Design review of a minibinder against an Arthrobacter Hpt domain-containing protein

The target is an Hpt domain-containing protein from an unclassified Arthrobacter, and the sequence used here may be a single domain of it.

Target sequence: MMHRGGQPRLIALGTLLDLSEQMGARTCRQYIGNYLSMWDGRFTRLVQAVEHQDFDAAMDVVLSIKISSHMAGAERLSALASQAQDLVAAYDLAGLRNMVQTIDRCGTETMSFLSASLDVEVSR

Starting binder, 68 residues: MDFAREMKRLYFEGIFLADDPETQDALDRAYYRALETERRNPDDPELLERAVRRMERLVEEVRRRARR

Predicted starting complex, target first:
């Protein structure tokens, strides 16, 4: 459970620092690059799964978004994916359609932040 | 055993070796299911060890494909 009283942060820099310390800064940067490159495909898969009412496919992709976002420090997007997971398990199509719009906005903001961070070359 | 740390190590090894979306999604799902196993079965170290070994086998298969 993320926390009860507020919206998760867009990006948890502490998570990225932990990853960098454990695996190295180059490894962390490579993961973030892969994460960025995968986003359009993951979001398209989510939209298609919801449009076709394919709850198995929807579950697969929301889990991928949840876990990859958690690893990248994208806490807000990961929390939205977790909420989407609950909606898929409940077969709540209307809730999923609303969540897709929220995920789109948050995902766009998340990817823009991470991409800008890579382009400017995060200094430490 | 530090289950979370070992699963993270294996997950990243697999992700960096995989170059296709399907394999990366499989690694994501395996990591998620391993964390769910821990959450649902905190007192069952044998299930946790099996989850680690499943991830190890998946990563070994990814490693094998990357060498070809």
């Amino acid at each position: 459970m993320m926390h009860r009283g507020g919206q998760p942060r867009l990006i948890a820099l502490g998570t990225l620092l932990d990853l960098s310390e454990q695996m190295g800064a180059r490894t962390c940067r490579q993961y973030i690059g892969n994460y960025l490159s995968m986003w359009d495909g993951r979001f398209t898969r989510l939209v298609q799964a919801v449009e076709h009412q394919d709850f198995d496919a929807a579950m697969d992709v929301v889990l991928s978004i949840k876990i990859s976002s958690h690893m990248a420090g994208a806490e807000r997007l990961s929390a939205l994916a977790s909420q989407a997971q609950d909606l898929v398990a409940a077969y709540d199509l209307a809730g999923l359609r609303n969540m897709v719009q929220t995920i789109d906005r948050c995902g766009t903001e998340t990817m823009s932040f991470l991409s800008a961070s890579l382009d400017v070359e995060v200094s430490r | 055993m530090d289950f979370a740390r070992e699963m993270k190590r294996l997950y990243f090894e697999g992700i960096f070796l995989a170059d296709d979306p399907e394999t990366q999604d499989a690694l994501d799902r395996a990591y998620y299911r391993a964390l769910e196993t821990e959450r649902r079965n905190p007192d069952d170290p044998e299930l946790l060890e099996r989850a680690v070994r499943r991830m190890e086998r998946l990563v070994e298969e990814v490693r094998r494909r990357a060498r070809r």

The site is helical. It combines the target's largely hydrophobic L19, M23, Y31, L63, I67 and M71 with its polar R42, R45, D60 and S64. In the starting binder, K8, Y11, F12, I15 and F16 of helix 1 cover the area around target Y31 and M71. On helix 2, D25 and D28 form salt bridges with the target arginines, while the binder's own Y31 and Y32 rest against target I67.

All structures and outcomes here come from computation, and none has been measured in an experiment.

The first variant, F16L in helix 1, is predicted to strengthen binding. The phenylalanine lies against target T27, Q30 and Y31. Leucine keeps T27 and Y31 but lets go of Q30, and binder Y11 loses its hydrogen bond and packing with target Y31. These losses do not explain the gain, though a smaller hydrophobic residue may fit more easily. F16L is carried forward.

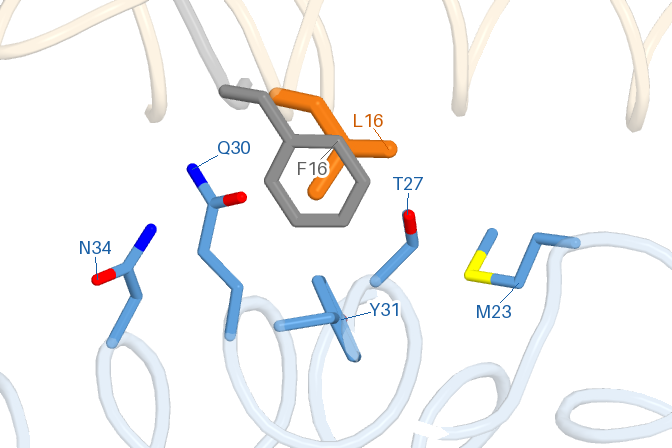
F16L is shown with the old side chain in gray, the new one in orange, and target M23, T27, Q30, Y31 and N34 in blue. Dashes in these pictures mark polar contacts in a single prediction; the text counts only contacts that most of the models share.

D28F, in helix 2, is strongly disfavored by the calculation. The aspartate forms a salt bridge with target R42, hydrogen bonds to S64 and touches I67. With phenylalanine, the binder cannot be placed reliably on the target. A bulky ring probably cannot stand in for a small, charged hydrogen bond acceptor.

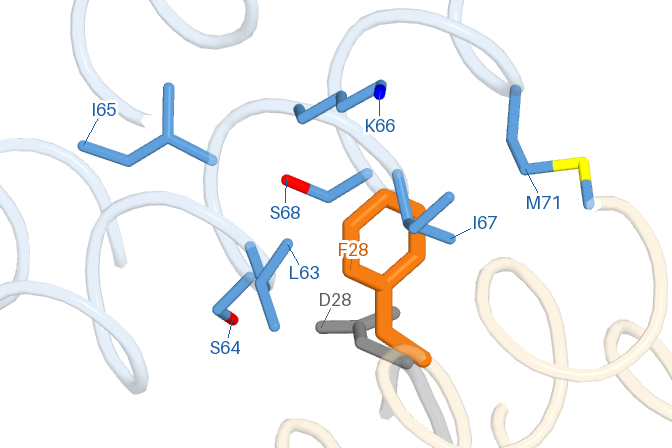
D28F is laid onto the earlier design's pose, near target L63, S64, I67 and M71.

With Y11D, the binder is predicted to bind more weakly. The helix 1 tyrosine covers target I67 and M71, whereas aspartate only grazes M71. The pose shifts, drawing binder F12 and L16 away from target Y31 and creating contacts with target Q22, N34 and the Y31 backbone. A short, charged side chain is probably poor cover for this hydrophobic patch.

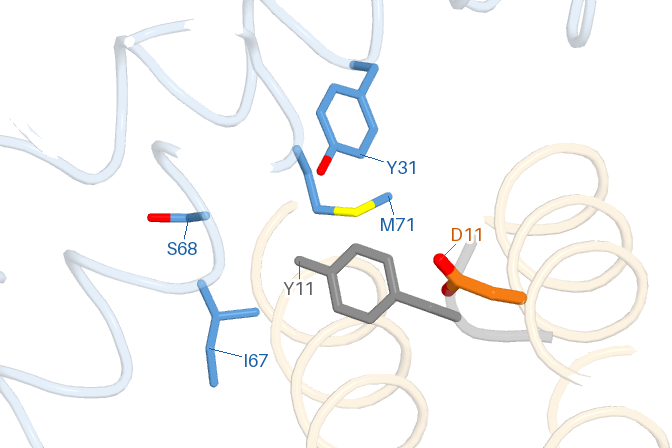
Y11D is shown with target Y31, I67, S68 and M71.

P21R is predicted to boost binding and joins the running best. Proline, early in helix 2, just brushes target M38, while arginine lies against target R45 despite their like charges. Binder R5 gains packing and a backbone hydrogen bond with target Q22, binder Y11 returns to target Y31, and binder Q24 leaves target M38. The benefit may come from a longer side chain or from relieving the helix of a proline.

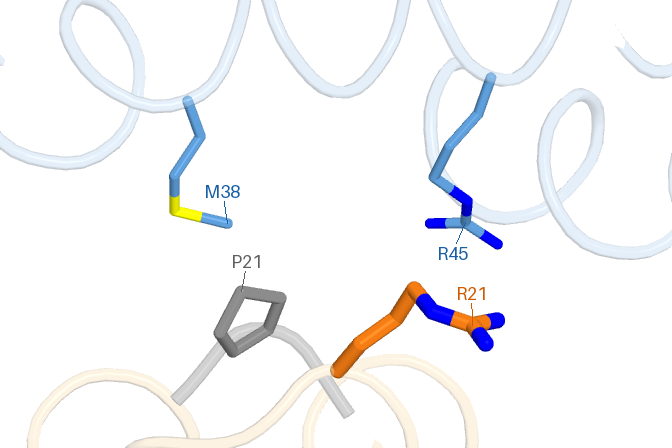
P21R is shown beside target M38 and R45.

At the same position, R21M leaves predicted binding about the same. Methionine spreads over target M38, G41 and R45 without the charge conflict. Among other shifts, binder D25 gains a salt bridge to target R42, while the new contacts of binder R5 and Y11 disappear. The tie suggests that the earlier gain does not depend on positive charge. R21 stays.

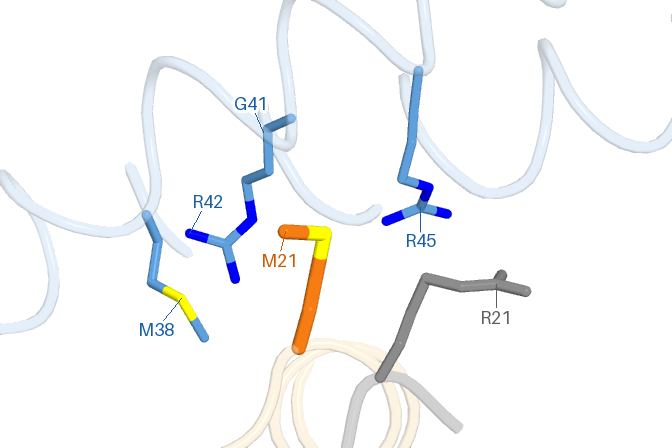
R21M is shown with target M38, G41, R42 and R45.

D25N is predicted to weaken binding greatly. The helix 2 aspartate makes a salt bridge with target R45, although it also sits near the negative target D60. Asparagine has nearly the same shape but offers R45 only a hydrogen bond, so the lost charge is the likely cause.

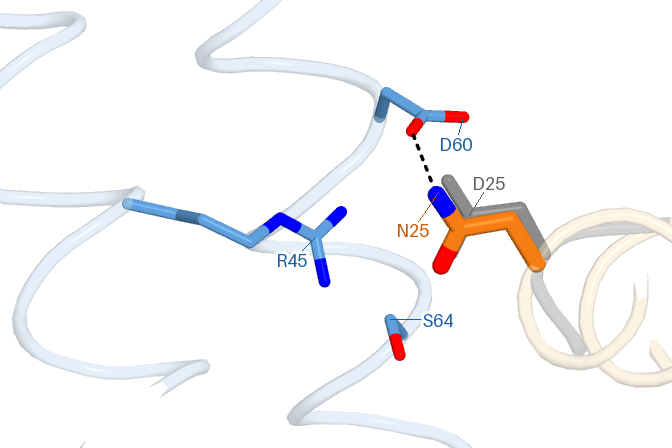
D25N is shown among target R45, D60 and S64.

The calculation heavily disfavors Y32I. This helix 2 tyrosine lies across target L63 and I67 and hydrogen bonds to Q85, and the variant yields no dependable model of the complex. Isoleucine is shorter, branched near the backbone and without a polar tip, and any of these could contribute.

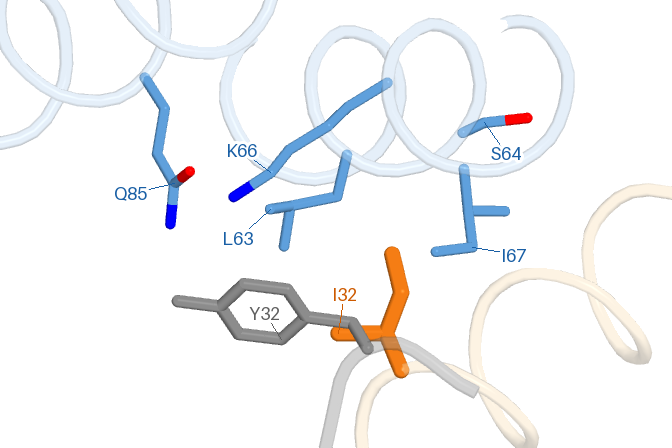
Y32I is shown with target L63, S64, K66, I67 and Q85.

K8E, a charge reversal in helix 1, is predicted to diminish binding. Both side chains touch target M71, but in the variant binder R5 loses its hold on target Q22 and binder Y11 parts from target Y31. The cost may therefore lie in how the rest of the helix settles.

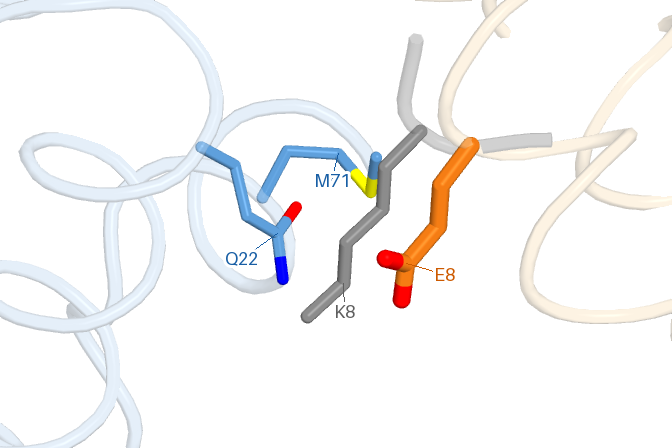
K8E is shown next to target Q22 and M71.

The F12V variant is predicted to bind much more tightly and becomes the running best. Phenylalanine, in helix 1, contacts target L19, M23, Y31 and M71, and valine keeps all but L19. Binder L16 moves from target Y31 to N34, and binder Q24 regains target M38. One plausible reading is that the ring is too large for this hydrophobic spot and valine lets the binder seat better.

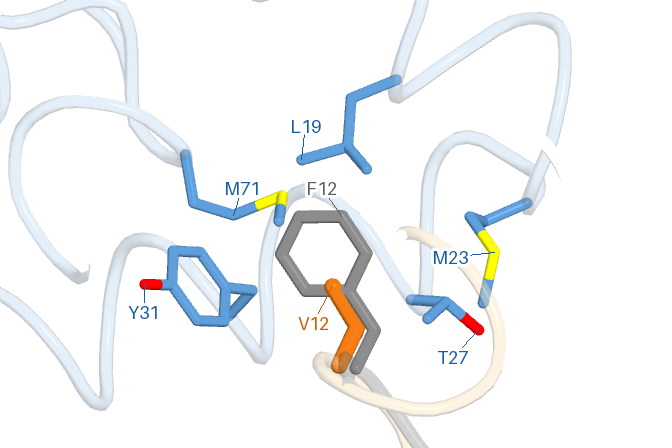
F12V is shown among target L19, M23, T27, Y31 and M71.

K8R makes little difference to predicted binding. Lysine now touches target L19 and M71, and arginine keeps both while reaching D18 and hydrogen bonding to Q22. The added contacts bring no clear benefit, so K8 remains. Taken with K8E, this suggests that either positive residue suits the position better than a negative one.

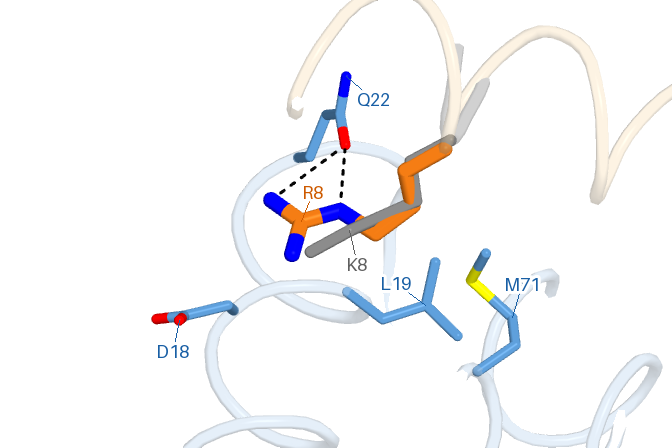
K8R is shown with target D18, L19, Q22 and M71.

A4L is neutral in the calculation and is not kept. Neither residue makes lasting contact with the target from this early position in helix 1, so the extra hydrophobic surface appears to go unused.

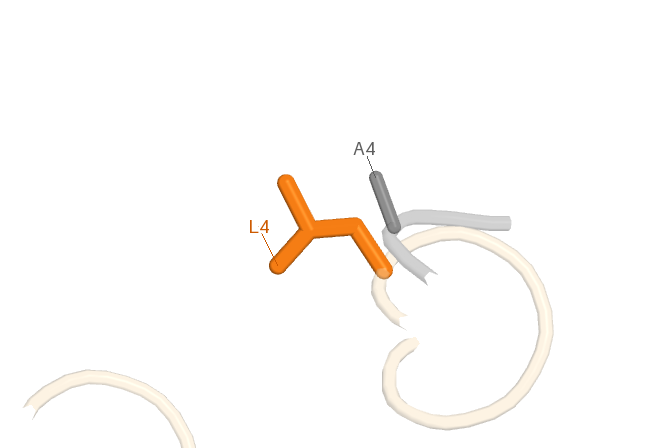
A4L is shown with no target residue close enough to draw.

Predicted binding is also unchanged by R68Q. The position lies in a loop at the binder's C-terminus, where neither arginine nor glutamine steadily engages the target.

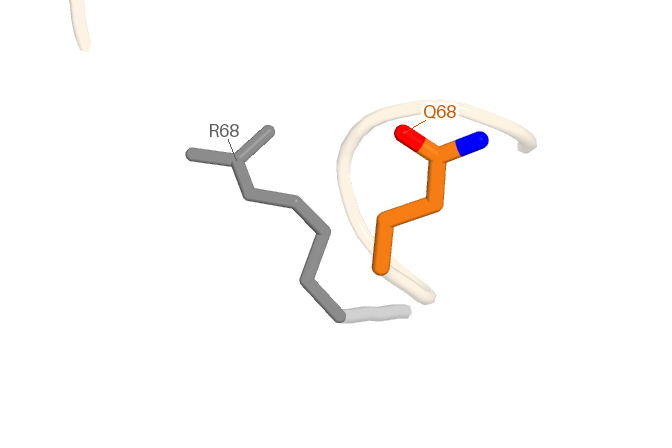
R68Q is shown without any target residue in range.

D28K is predicted to weaken binding sharply. In the running best, the aspartate hydrogen bonds to target S64 and fits against S64 and I67. Lysine still touches both and adds L63, but its hydrogen bond goes to the backbone of target D60. Helix 1 is disturbed too: binder Y11 loses target Y31, binder V12 loses target M71, and binder L16 slips from target N34 back to Y31. As with D28F, a larger residue lacking the negative charge seems ill suited beside target S64.

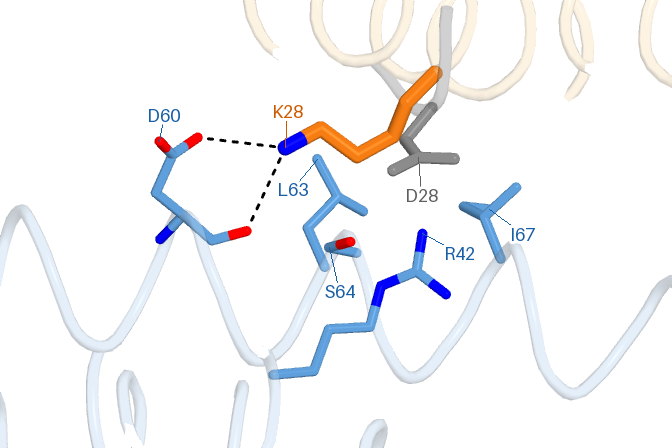
D28K is shown with target R42, D60, L63, S64 and I67.

The calculation neither favors nor disfavors T37V. This helix 2 position has no persistent target contact with either side chain. Binder L16 loses touch with target N34, at no apparent cost.

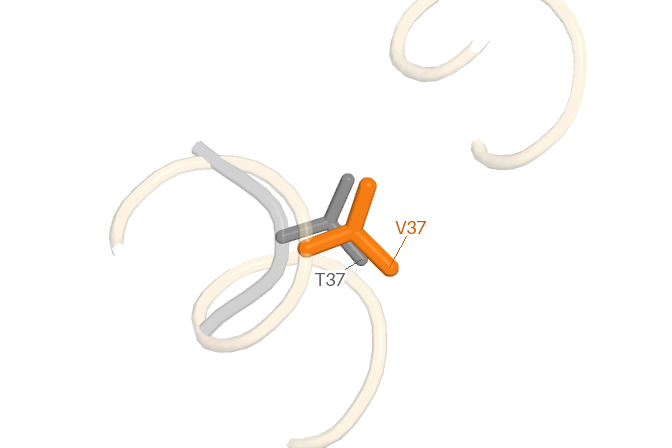
T37V is shown with no target residue near enough to appear.

With R29L, the binder is predicted to bind about as tightly as the running best. The helix 2 arginine leans on target L63, which leucine scarcely reaches, and binder L16 again leaves target N34. The arginine's contact seems to contribute little.

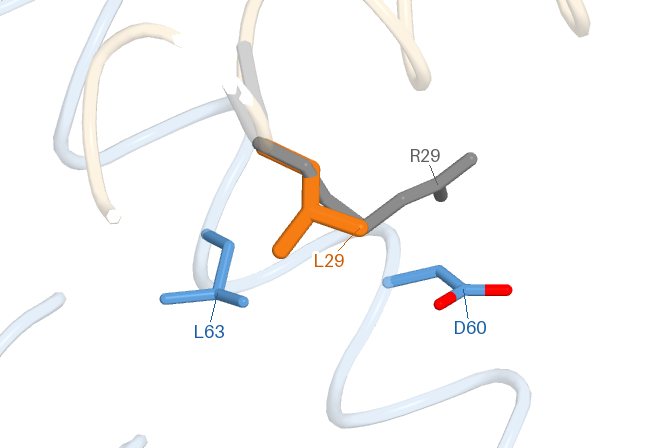
R29L is shown beside target D60 and L63.

L35I has no clear effect on predicted binding. Leucine, farther along helix 2, only skims target I67 and H70, and isoleucine has no consistent contact. The contact between binder L16 and target N34 also lapses. Position 35 appears to lie at the edge of the interface.

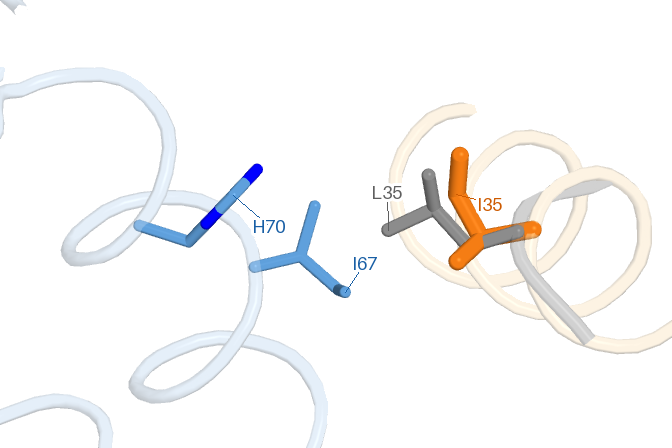
L35I is shown near target I67 and H70.

Y32Q leaves predicted binding essentially level, and the tyrosine stays. Glutamine keeps the contact with target L63, gives up I67, and hydrogen bonds to target K66 in place of Q85. An aromatic ring thus seems unnecessary. The contrast with Y32I points to reach and a polar tip, or to a dislike of branching near the backbone, although that variant predates F12V.

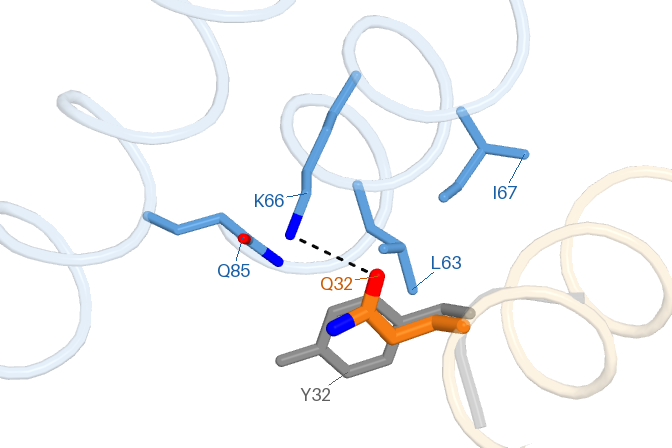
Y32Q is shown with target L63, K66, I67 and Q85.

R9E comes out about even with the running best in the calculation. The helix 1 arginine rests on target M23, and glutamate keeps that contact while adding packing and a hydrogen bond with target Q22. Binder D25 also moves away from target D60. Charge seems to matter less here than at position 8, and R9 is retained.

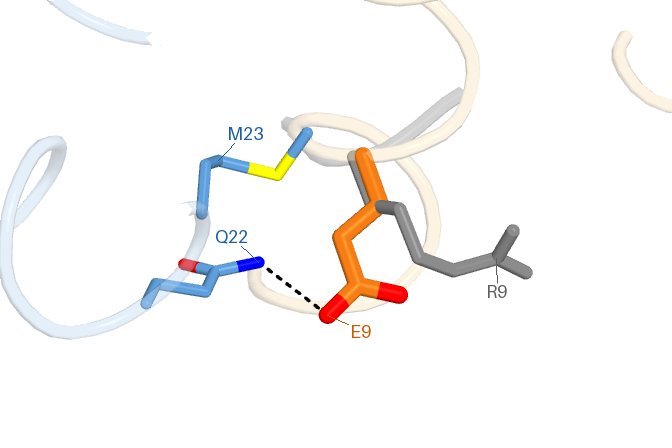
R9E is shown next to target Q22 and M23.

D25E is predicted neither to strengthen nor to weaken binding appreciably, and is not adopted. Glutamate stays near target D60 but loses the salt bridge to target R45, while binder L16 leaves target N34 and binder D28 leaves target I67. Since asparagine is so costly here, negative charge near the target arginines may matter more than one particular salt bridge.

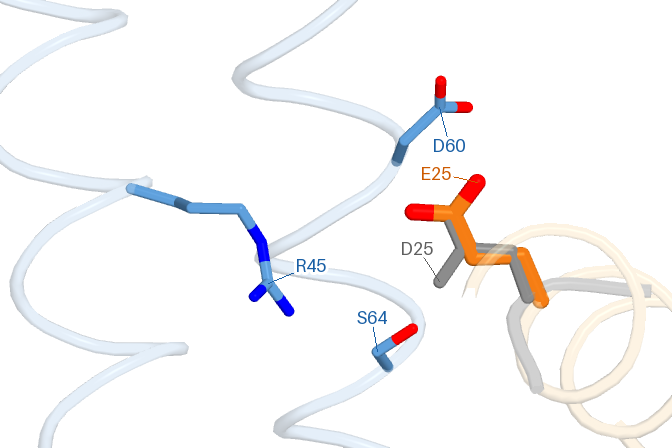
D25E is shown among target R45, D60 and S64.

The best design overall carries F16L, P21R and F12V. It is predicted to bind much more tightly than the starting binder, and its interface is modelled with confidence.

Final sequence: MDFAREMKRLYVEGILLADDRETQDALDRAYYRALETERRNPDDPELLERAVRRMERLVEEVRRRARR

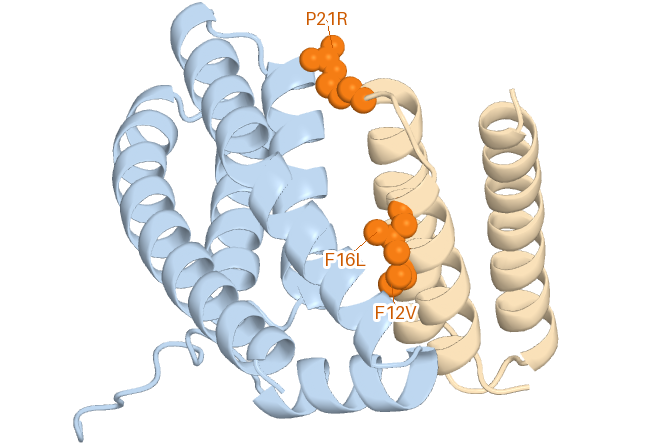
The whole final complex is shown with the target in pale blue, the binder in pale orange, and the side chains changed by F12V, F16L and P21R as orange spheres.

On binder helix 1, the predictions favor a hydrophobic face of moderate bulk. Y11, V12 and I15 together cover target M23, Y31, I67 and M71, with L16 alongside at target Q30 and N34. Valine is strongly preferred to phenylalanine at position 12, and leucine is preferred to it at 16. Position 11 does better with tyrosine than aspartate, and position 8 with lysine or arginine than glutamate.

On helix 2, the predictions favor aspartate or glutamate at position 25, near target R45, and aspartate at 28, against target S64. Position 32 accepts tyrosine or glutamine, each of which touches target L63 and reaches a hydrogen bond partner. Position 21 does better with arginine or methionine than proline. Binder Y31 covers target I67, H70 and M71, but like I15 it has not been varied.

The substitutions most worth avoiding, by these predictions, are asparagine at binder position 25, phenylalanine or lysine at 28, and isoleucine at 32. Positions 4, 9, 29, 35, 37 and 68 each tolerate the one mutation tried, with no predicted gain in binding.